Engineer: This site mixes acidic and basic side chains with exposed prolines and a tryptophan, so a binder must accommodate both charge and nonpolar surface. The target is a putative ArsR family transcriptional regulator from Rhodospirillales.

The target sequence: MEYEPTDLFAVLADLTRLRCLTLLAKEPSLCVCHLVDAMREPQPKLSKHLGVLREMGLVADERKAQWVHYSLKTDLPAWVRAALDAAFEGTNKQQPYADDAKRLKARLSPSCDKAA

The starting binder, a 94-residue minibinder: DEDLEEYYYIISLELSRIALFYYENEDEEEVMKKLEKFRKKYGLSEDVLKELYKIFMEYMYEVMENEEEYSDEEIDEEAEKRFEEVKEILEKNQ

Co-folded model of the target and the binder:
């Protein structure tokens, strides 16, 4: 996949997409329901933005049993990965990203898994 | 008051999850099991459940089938309208 730099940065310059990417960086994969629970955004909005990320070649999707799961692609060019890592240094301690991460962690705990 | 809003939000979130499951799987038997567990969990009548679920299914298919026609702001507006409908239904039947 060839990554045109202005297209990459345009994709990253969206709050919803950057929130999704930040959460996807924390786990091997997540279903859209994990993202909805963490971000508290409407599911169709997240599905739209996950589609943009998939088309850009930043995430992959896979159906696992009853749910579609998303993950960051592992075969990214080094400069693309470096750009993502720099972005995550910026997001991981700021809002809304910090609250997203807190809610994700709570959602993935064993007791929360039974509630879902 | 704020606790009640959070309660209605959690109910809406769980319904959205069940509607998404049906959209992705079209497994009506499993959806009916999930809806019955949900109904009992929140003490809802069957009629209230049907009304709420219809709201979420109609919204899910409208936006998901036409996502290119909806801006983020329009999706947020539709979600807020749906949430207000849920609150009205639950308050009327409390």

Analyst: Every structure and outcome here is computed, and none is measured. At the start, binder helix 1 meets target residues including D37, R40, Q43 and W67. Helix 3 lies against target P44, and helix 4 faces target P42, K45, K48 and H49.

Engineer: Is Y9N+D76S harmful or helpful to the complex?

Analyst: Very harmful, by prediction. In the binder, Y9 on helix 1 rests against target R40, and D76 on helix 4 forms a salt bridge with target K45. The candidate gives up both the ring and the charge, and has no reliable placement on the target. Either loss could be responsible. The starting design remains the parent sequence.

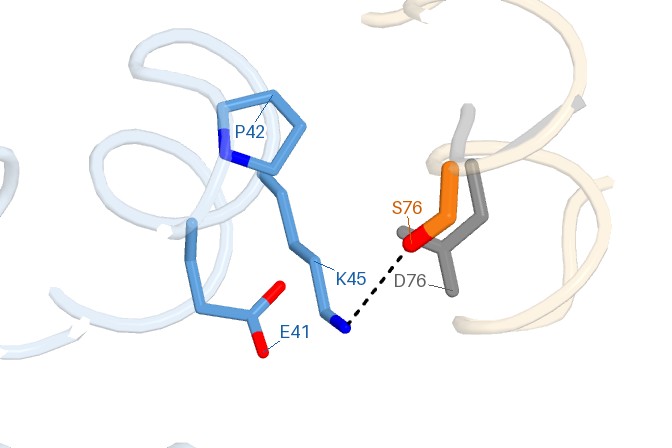
Binder edit D76S near target E41, P42 and K45, with the old side chain gray, the new one orange and target residues blue. These views use one predicted model apiece and draw its polar contacts as dashes; the description keeps to bonds found in a majority of the models.

Engineer: Evaluate E67I against the parent sequence.

Analyst: It is predicted to outperform it. Binder E67, on helix 3, only grazes target K48, whereas isoleucine settles against both K48 and P44, although binder L20 loses target V32. A lysine offers a hydrocarbon stem as well as a charge, and that stem and the proline ring plausibly suit a nonpolar neighbour. E67I is carried forward.

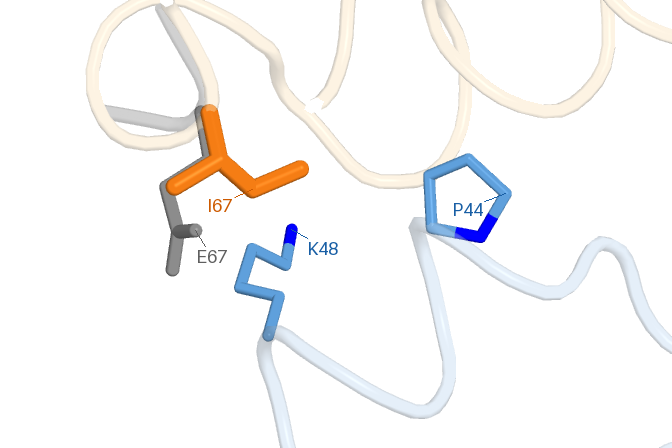
Binder edit E67I with target P44 and K48.

Engineer: How does binding shift, if at all, with I10Q+L20M+K33E?

Analyst: Predicted binding shifts sharply upward. Binder positions 10 and 33 have no lasting contact with the target before or after. On helix 1, M20 lies against target Q43, as leucine does. Elsewhere, binder F21, M64 and I67 lose target Q66, S47 and P44, respectively. These contacts don't explain the gain, and no single edit can take the credit. All three enter the parent sequence.

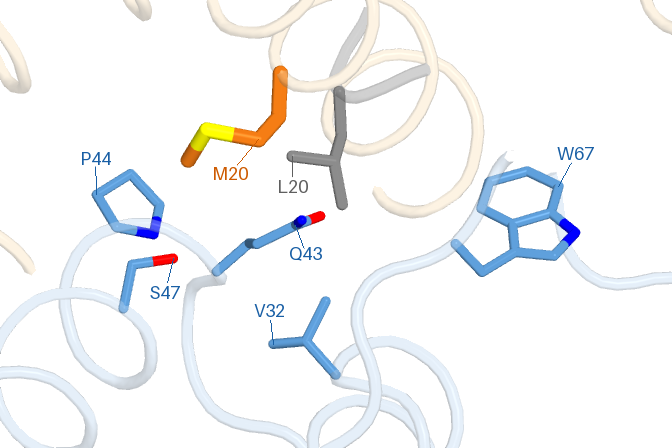
Binder edit L20M with target V32, Q43, P44, S47 and W67.

Engineer: After E30H+D76M, does the binder attach better?

Analyst: No, it is expected to attach far less well. On binder helix 2, position 30 goes from a hydrogen bond with target Q66 to a glancing contact. M76 reaches target P42 but cannot keep the salt bridge to K45, and binder I75 loses P42. Despite sitting near the target's acidic E41, D76 may be worth its charge, though the paired edit leaves that uncertain.

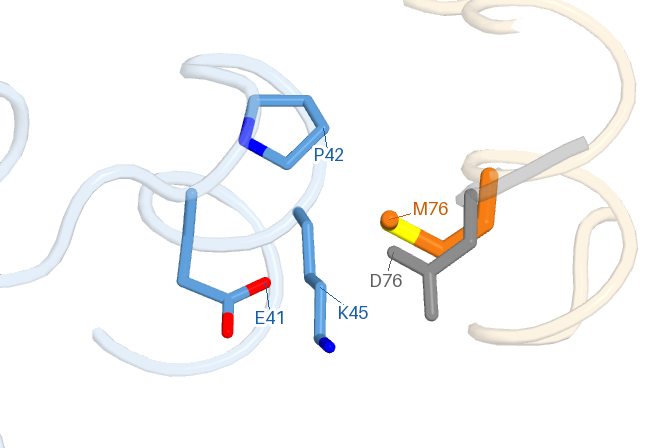
Binder edit D76M with target E41, P42 and K45.

Engineer: Tell me what Y9E+V63Y+M64W does to affinity.

Analyst: It greatly lowers the predicted affinity. Binder E9 fails to hold target R40, so an opposite charge does not replace the tyrosine's contact. On helix 3, the new aromatic rings still meet target P44, but binder M60 no longer does. Crowding around the proline is one possible cause, and losing Y9 is another.

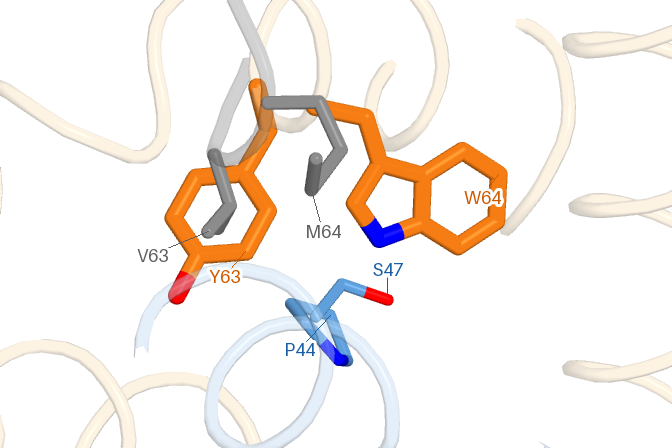
Binder edits M64W and V63Y with target P44 and S47.

Engineer: Is the D72E candidate a stronger binder than the parent sequence?

Analyst: No, it is predicted to be much weaker. Binder D72, on helix 4, forms a salt bridge with target K48, hydrogen-bonds to H49 and nestles against K45 and H49. Glutamate keeps the hydrogen bond but switches its salt bridge to K45, and binder Y70 loses its backbone hydrogen bond to K48. New contacts from helices 1 and 2 don't compensate. The charge is unchanged, so reach probably matters: one extra methylene puts the carboxylate with a different partner.

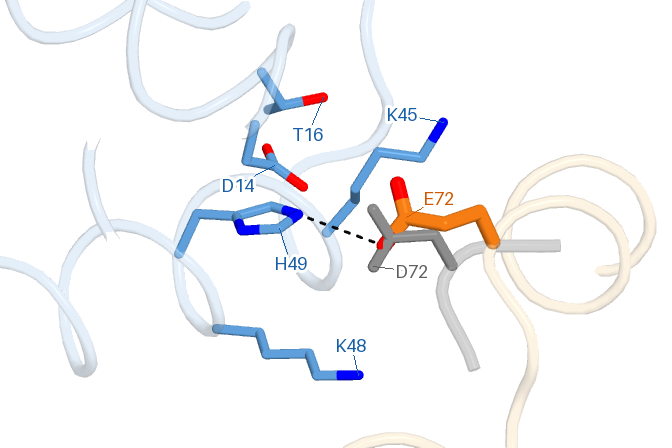
Binder edit D72E with target D14, T16, K45, K48 and H49.

Engineer: Does E14G+F21L+I67H help or harm the complex?

Analyst: It harms it badly in the prediction, which finds no dependable binding arrangement. In the parent sequence, binder E14 has no regular target partner, F21 brushes target Q66 and W67, and I67 lies along target K48. Glycine could destabilize helix 1, leucine removes an aromatic face, and histidine makes position 67 more polar. Their effects can't be separated.

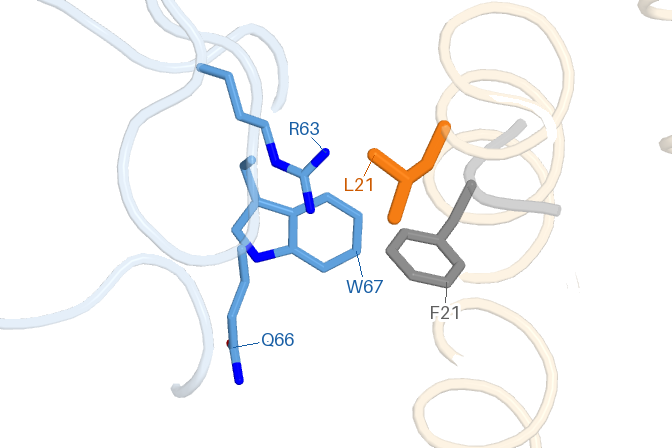
Binder edit F21L with target R63, Q66 and W67.

Engineer: How does M60R compare with the parent sequence?

Analyst: It is predicted to underperform by a wide margin. Binder M60, on helix 3, helps cover target P44, while arginine finds no stable partner on the target. The likely reason is that a proline ring offers nonpolar surface but nothing to satisfy a positive charge.

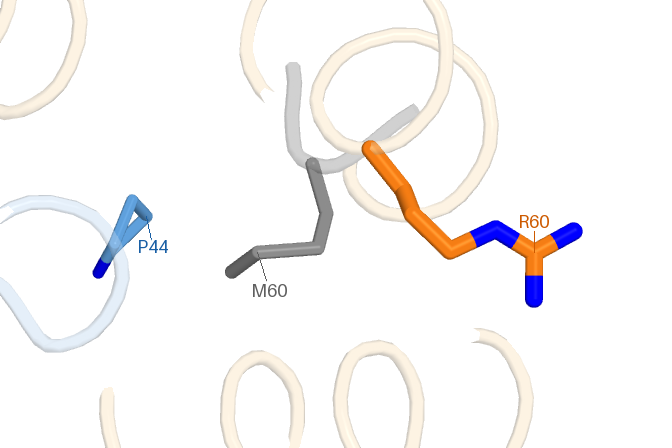
Binder edit M60R with target P44.

Engineer: Which way does binding move with I75Y?

Analyst: Steeply downward, according to the prediction. Binder I75, on helix 4, fits against target P42 and K45, and with tyrosine the complex has no well-defined arrangement. This spot probably suits a compact aliphatic group better than a long, rigid ring with a polar tip.

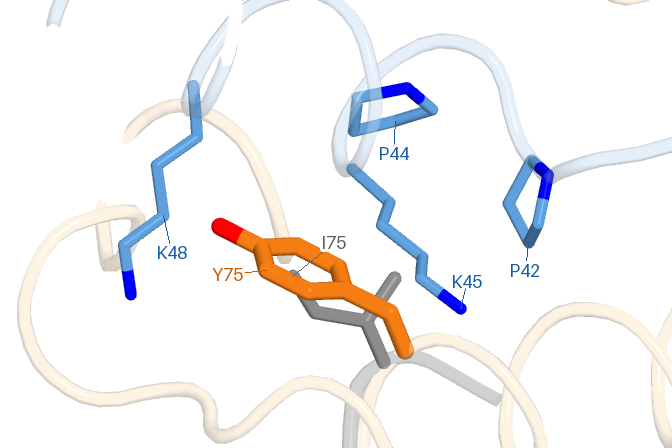
Binder edit I75Y with target P42, P44, K45 and K48.

Engineer: Does the binder hold on better after E14M+M20F+D72L?

Analyst: No, its predicted hold is far poorer, and its position on the target is uncertain. Binder position 14 has no consistent contact to lose, but phenylalanine puts a stiff ring where M20 meets target Q43. Leucine cannot reproduce D72's polar bonds to target K48 and H49. That fits the sensitivity seen with D72E, though the other edits may contribute.

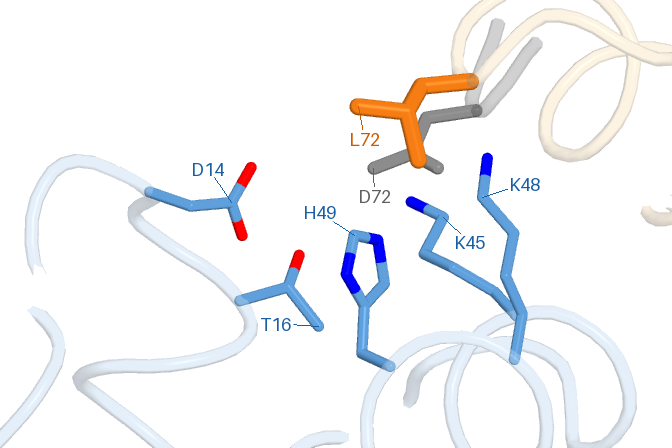
Binder edit D72L, laid onto the parent sequence's pose, with target D14, T16, K45, K48 and H49.

Engineer: What does L13F do to affinity?

Analyst: It lowers the computed affinity. Binder L13, on helix 1, touches target V36, and phenylalanine touches both V36 and C33. Wider contact brings no benefit here, perhaps because the larger ring disturbs how the helix sits.

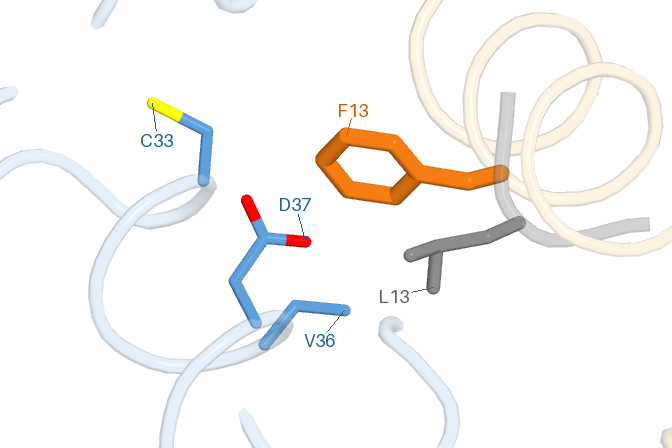
Binder edit L13F with target C33, V36 and D37.

Engineer: Is R17Q+I67V stronger than the parent sequence?

Analyst: No, weaker in the prediction. On binder helix 1, Q17 gives up arginine's salt bridge to target D37, while touching C33, Q43 and W67 and making a backbone hydrogen bond with Q43. Binder V67 still meets target K48, with a smaller side chain. Binder F21 and E30 both gain contact with target R63, to no net advantage. Either edit could account for the decline.

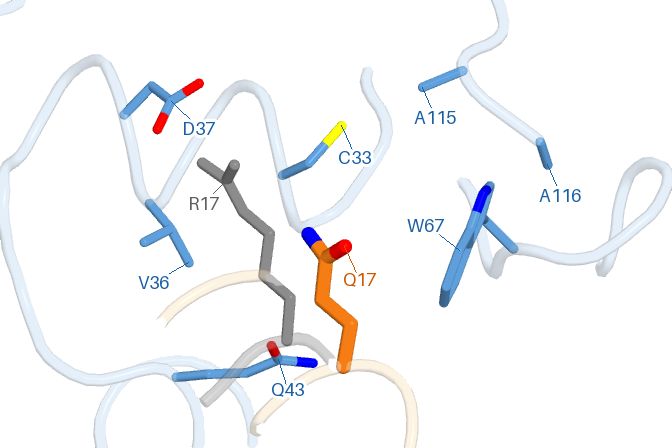
Binder edit R17Q with target C33, V36, D37, Q43 and W67.

Engineer: Is Y70R+D72E helpful or harmful?

Analyst: It is predicted to be very harmful. In the loop before binder helix 4, position 70 loses its backbone hydrogen bond to target K48 and only skims that residue. Binder E72 again pairs with target K45 instead of K48, and binder I67 picks up a backbone hydrogen bond to K48. Since D72E alone causes a large drop, this says little about arginine except that it offers no rescue.

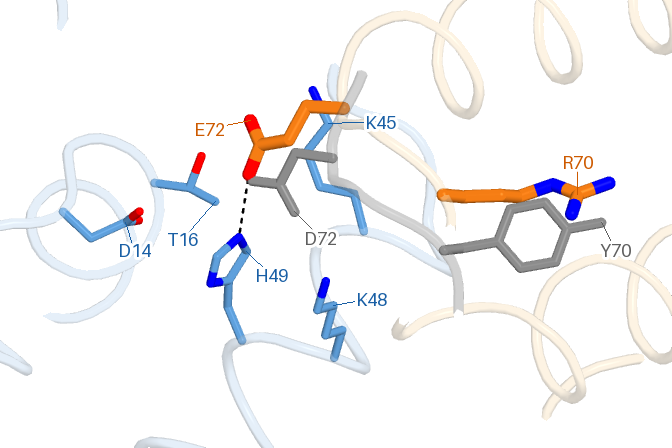
Binder edits D72E and Y70R with target D14, T16, K45, K48 and H49.

Engineer: Evaluate L13V+S16E against the parent sequence.

Analyst: It is expected to outperform it. Both edits are on binder helix 1. V13 retreats to light contact with target V36 and D37. S16 hardly reaches target Q43, but glutamate extends along P42, Q43 and P44 and hydrogen-bonds to the backbone of Q43. That is a plausible source of the gain, although the smaller residue at 13 may help too. Both are carried forward.

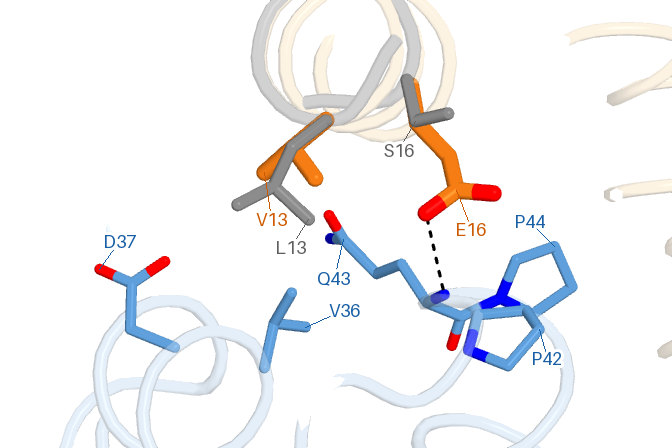
Binder edits S16E and L13V with target V36, D37, P42, Q43 and P44.

Engineer: Does binding shift with E30K?

Analyst: Predicted binding stays about level. In this parent sequence, binder E30 only brushes target Q66, and lysine does the same. Binder N25 loses its hydrogen bond to target R63 without evident cost. Tolerance of a charge reversal suggests that position 30 now contributes little. The parent sequence keeps E30.

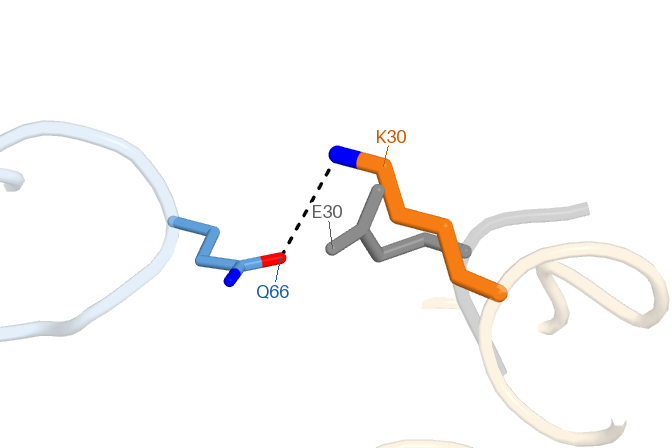
Binder edit E30K with target Q66.

Engineer: After E14Y+R17W, does the binder attach better?

Analyst: No, about as before, by prediction. Binder position 14 stays out of regular contact. W17 gives up target C33 and the salt bridge to D37, but keeps contact with W67 and gains a backbone hydrogen bond with Q43. So the salt bridge appears replaceable, perhaps by a broad aromatic surface. Neither edit is kept.

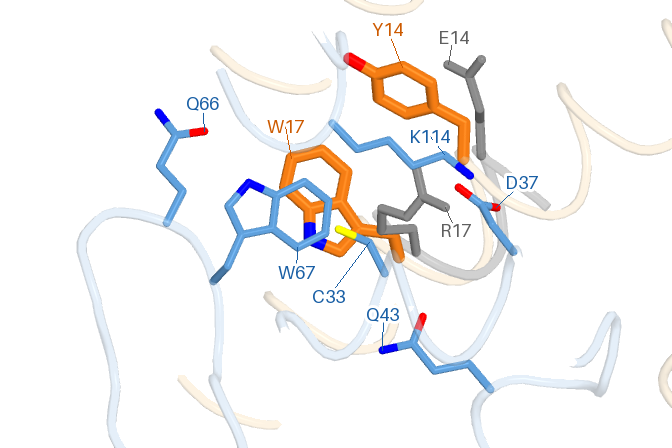
Binder edits R17W and E14Y with target C33, D37, Q43, Q66 and W67.

Engineer: Tell me what K34G+M64L+A79G does to affinity.

Analyst: It lowers the modelled affinity. On binder helix 2, G34 loses lysine's hydrogen bond to target Q66 and its contact with W67. L64 scarcely reaches target P44, and G79 on helix 4 leaves target P42. Binder R17 also loses target C33 and D37, and binder Y59 loses P44. The glycines may loosen their helices as well, so no one edit can be blamed.

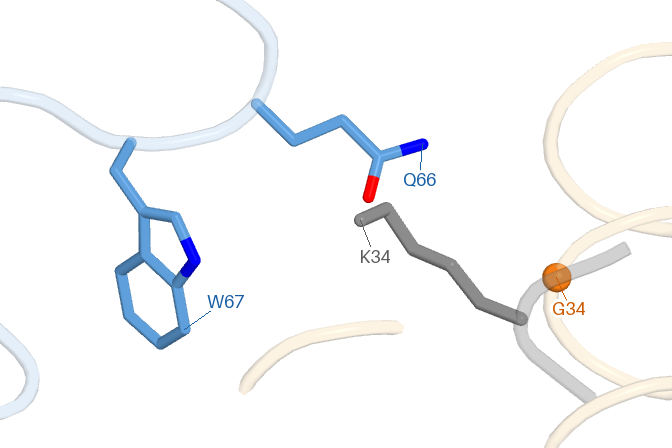
Binder edit K34G with target Q66 and W67.

Engineer: Which design comes out best overall?

Analyst: The one carrying I10Q+L13V+S16E+L20M+K33E+E67I. It is predicted to bind far better than the start, with a confidently modelled interface.

Its sequence: DEDLEEYYYQISVELERIAMFYYENEDEEEVMEKLEKFRKKYGLSEDVLKELYKIFMEYMYEVMENIEEYSDEEIDEEAEKRFEEVKEILEKNQ

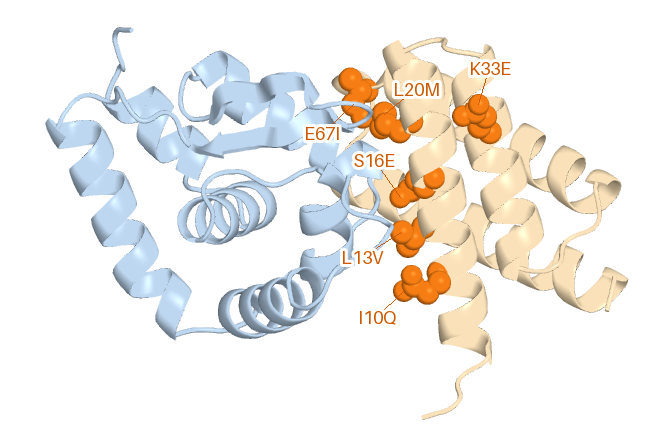
The whole final complex, with the target pale blue, the binder pale orange and side chains that differ from the start as orange spheres.

Engineer: What does this target want from a binder?

Analyst: The predictions favor nonpolar cover for target P44, supplied by binder M20, Y59, M60, V63 and M64, with I75 and A79 against target P42. Along target K48, they favor isoleucine over glutamate at binder position 67. The target's basic patch prefers the short acid D72, reaching K48 and H49, and probably D76 for K45.

With less certainty, since these are changed only alongside other residues, they favor binder E16 at the backbone of target Q43, Y9 against target R40, and K34 beside target Q66 and W67. Binder position 17 accepts arginine or tryptophan next to target W67, while position 30 tolerates either charge.

The clearest things to avoid in the binder are a longer acid at 72, arginine at 60, and aromatic bulk at 13 or 75.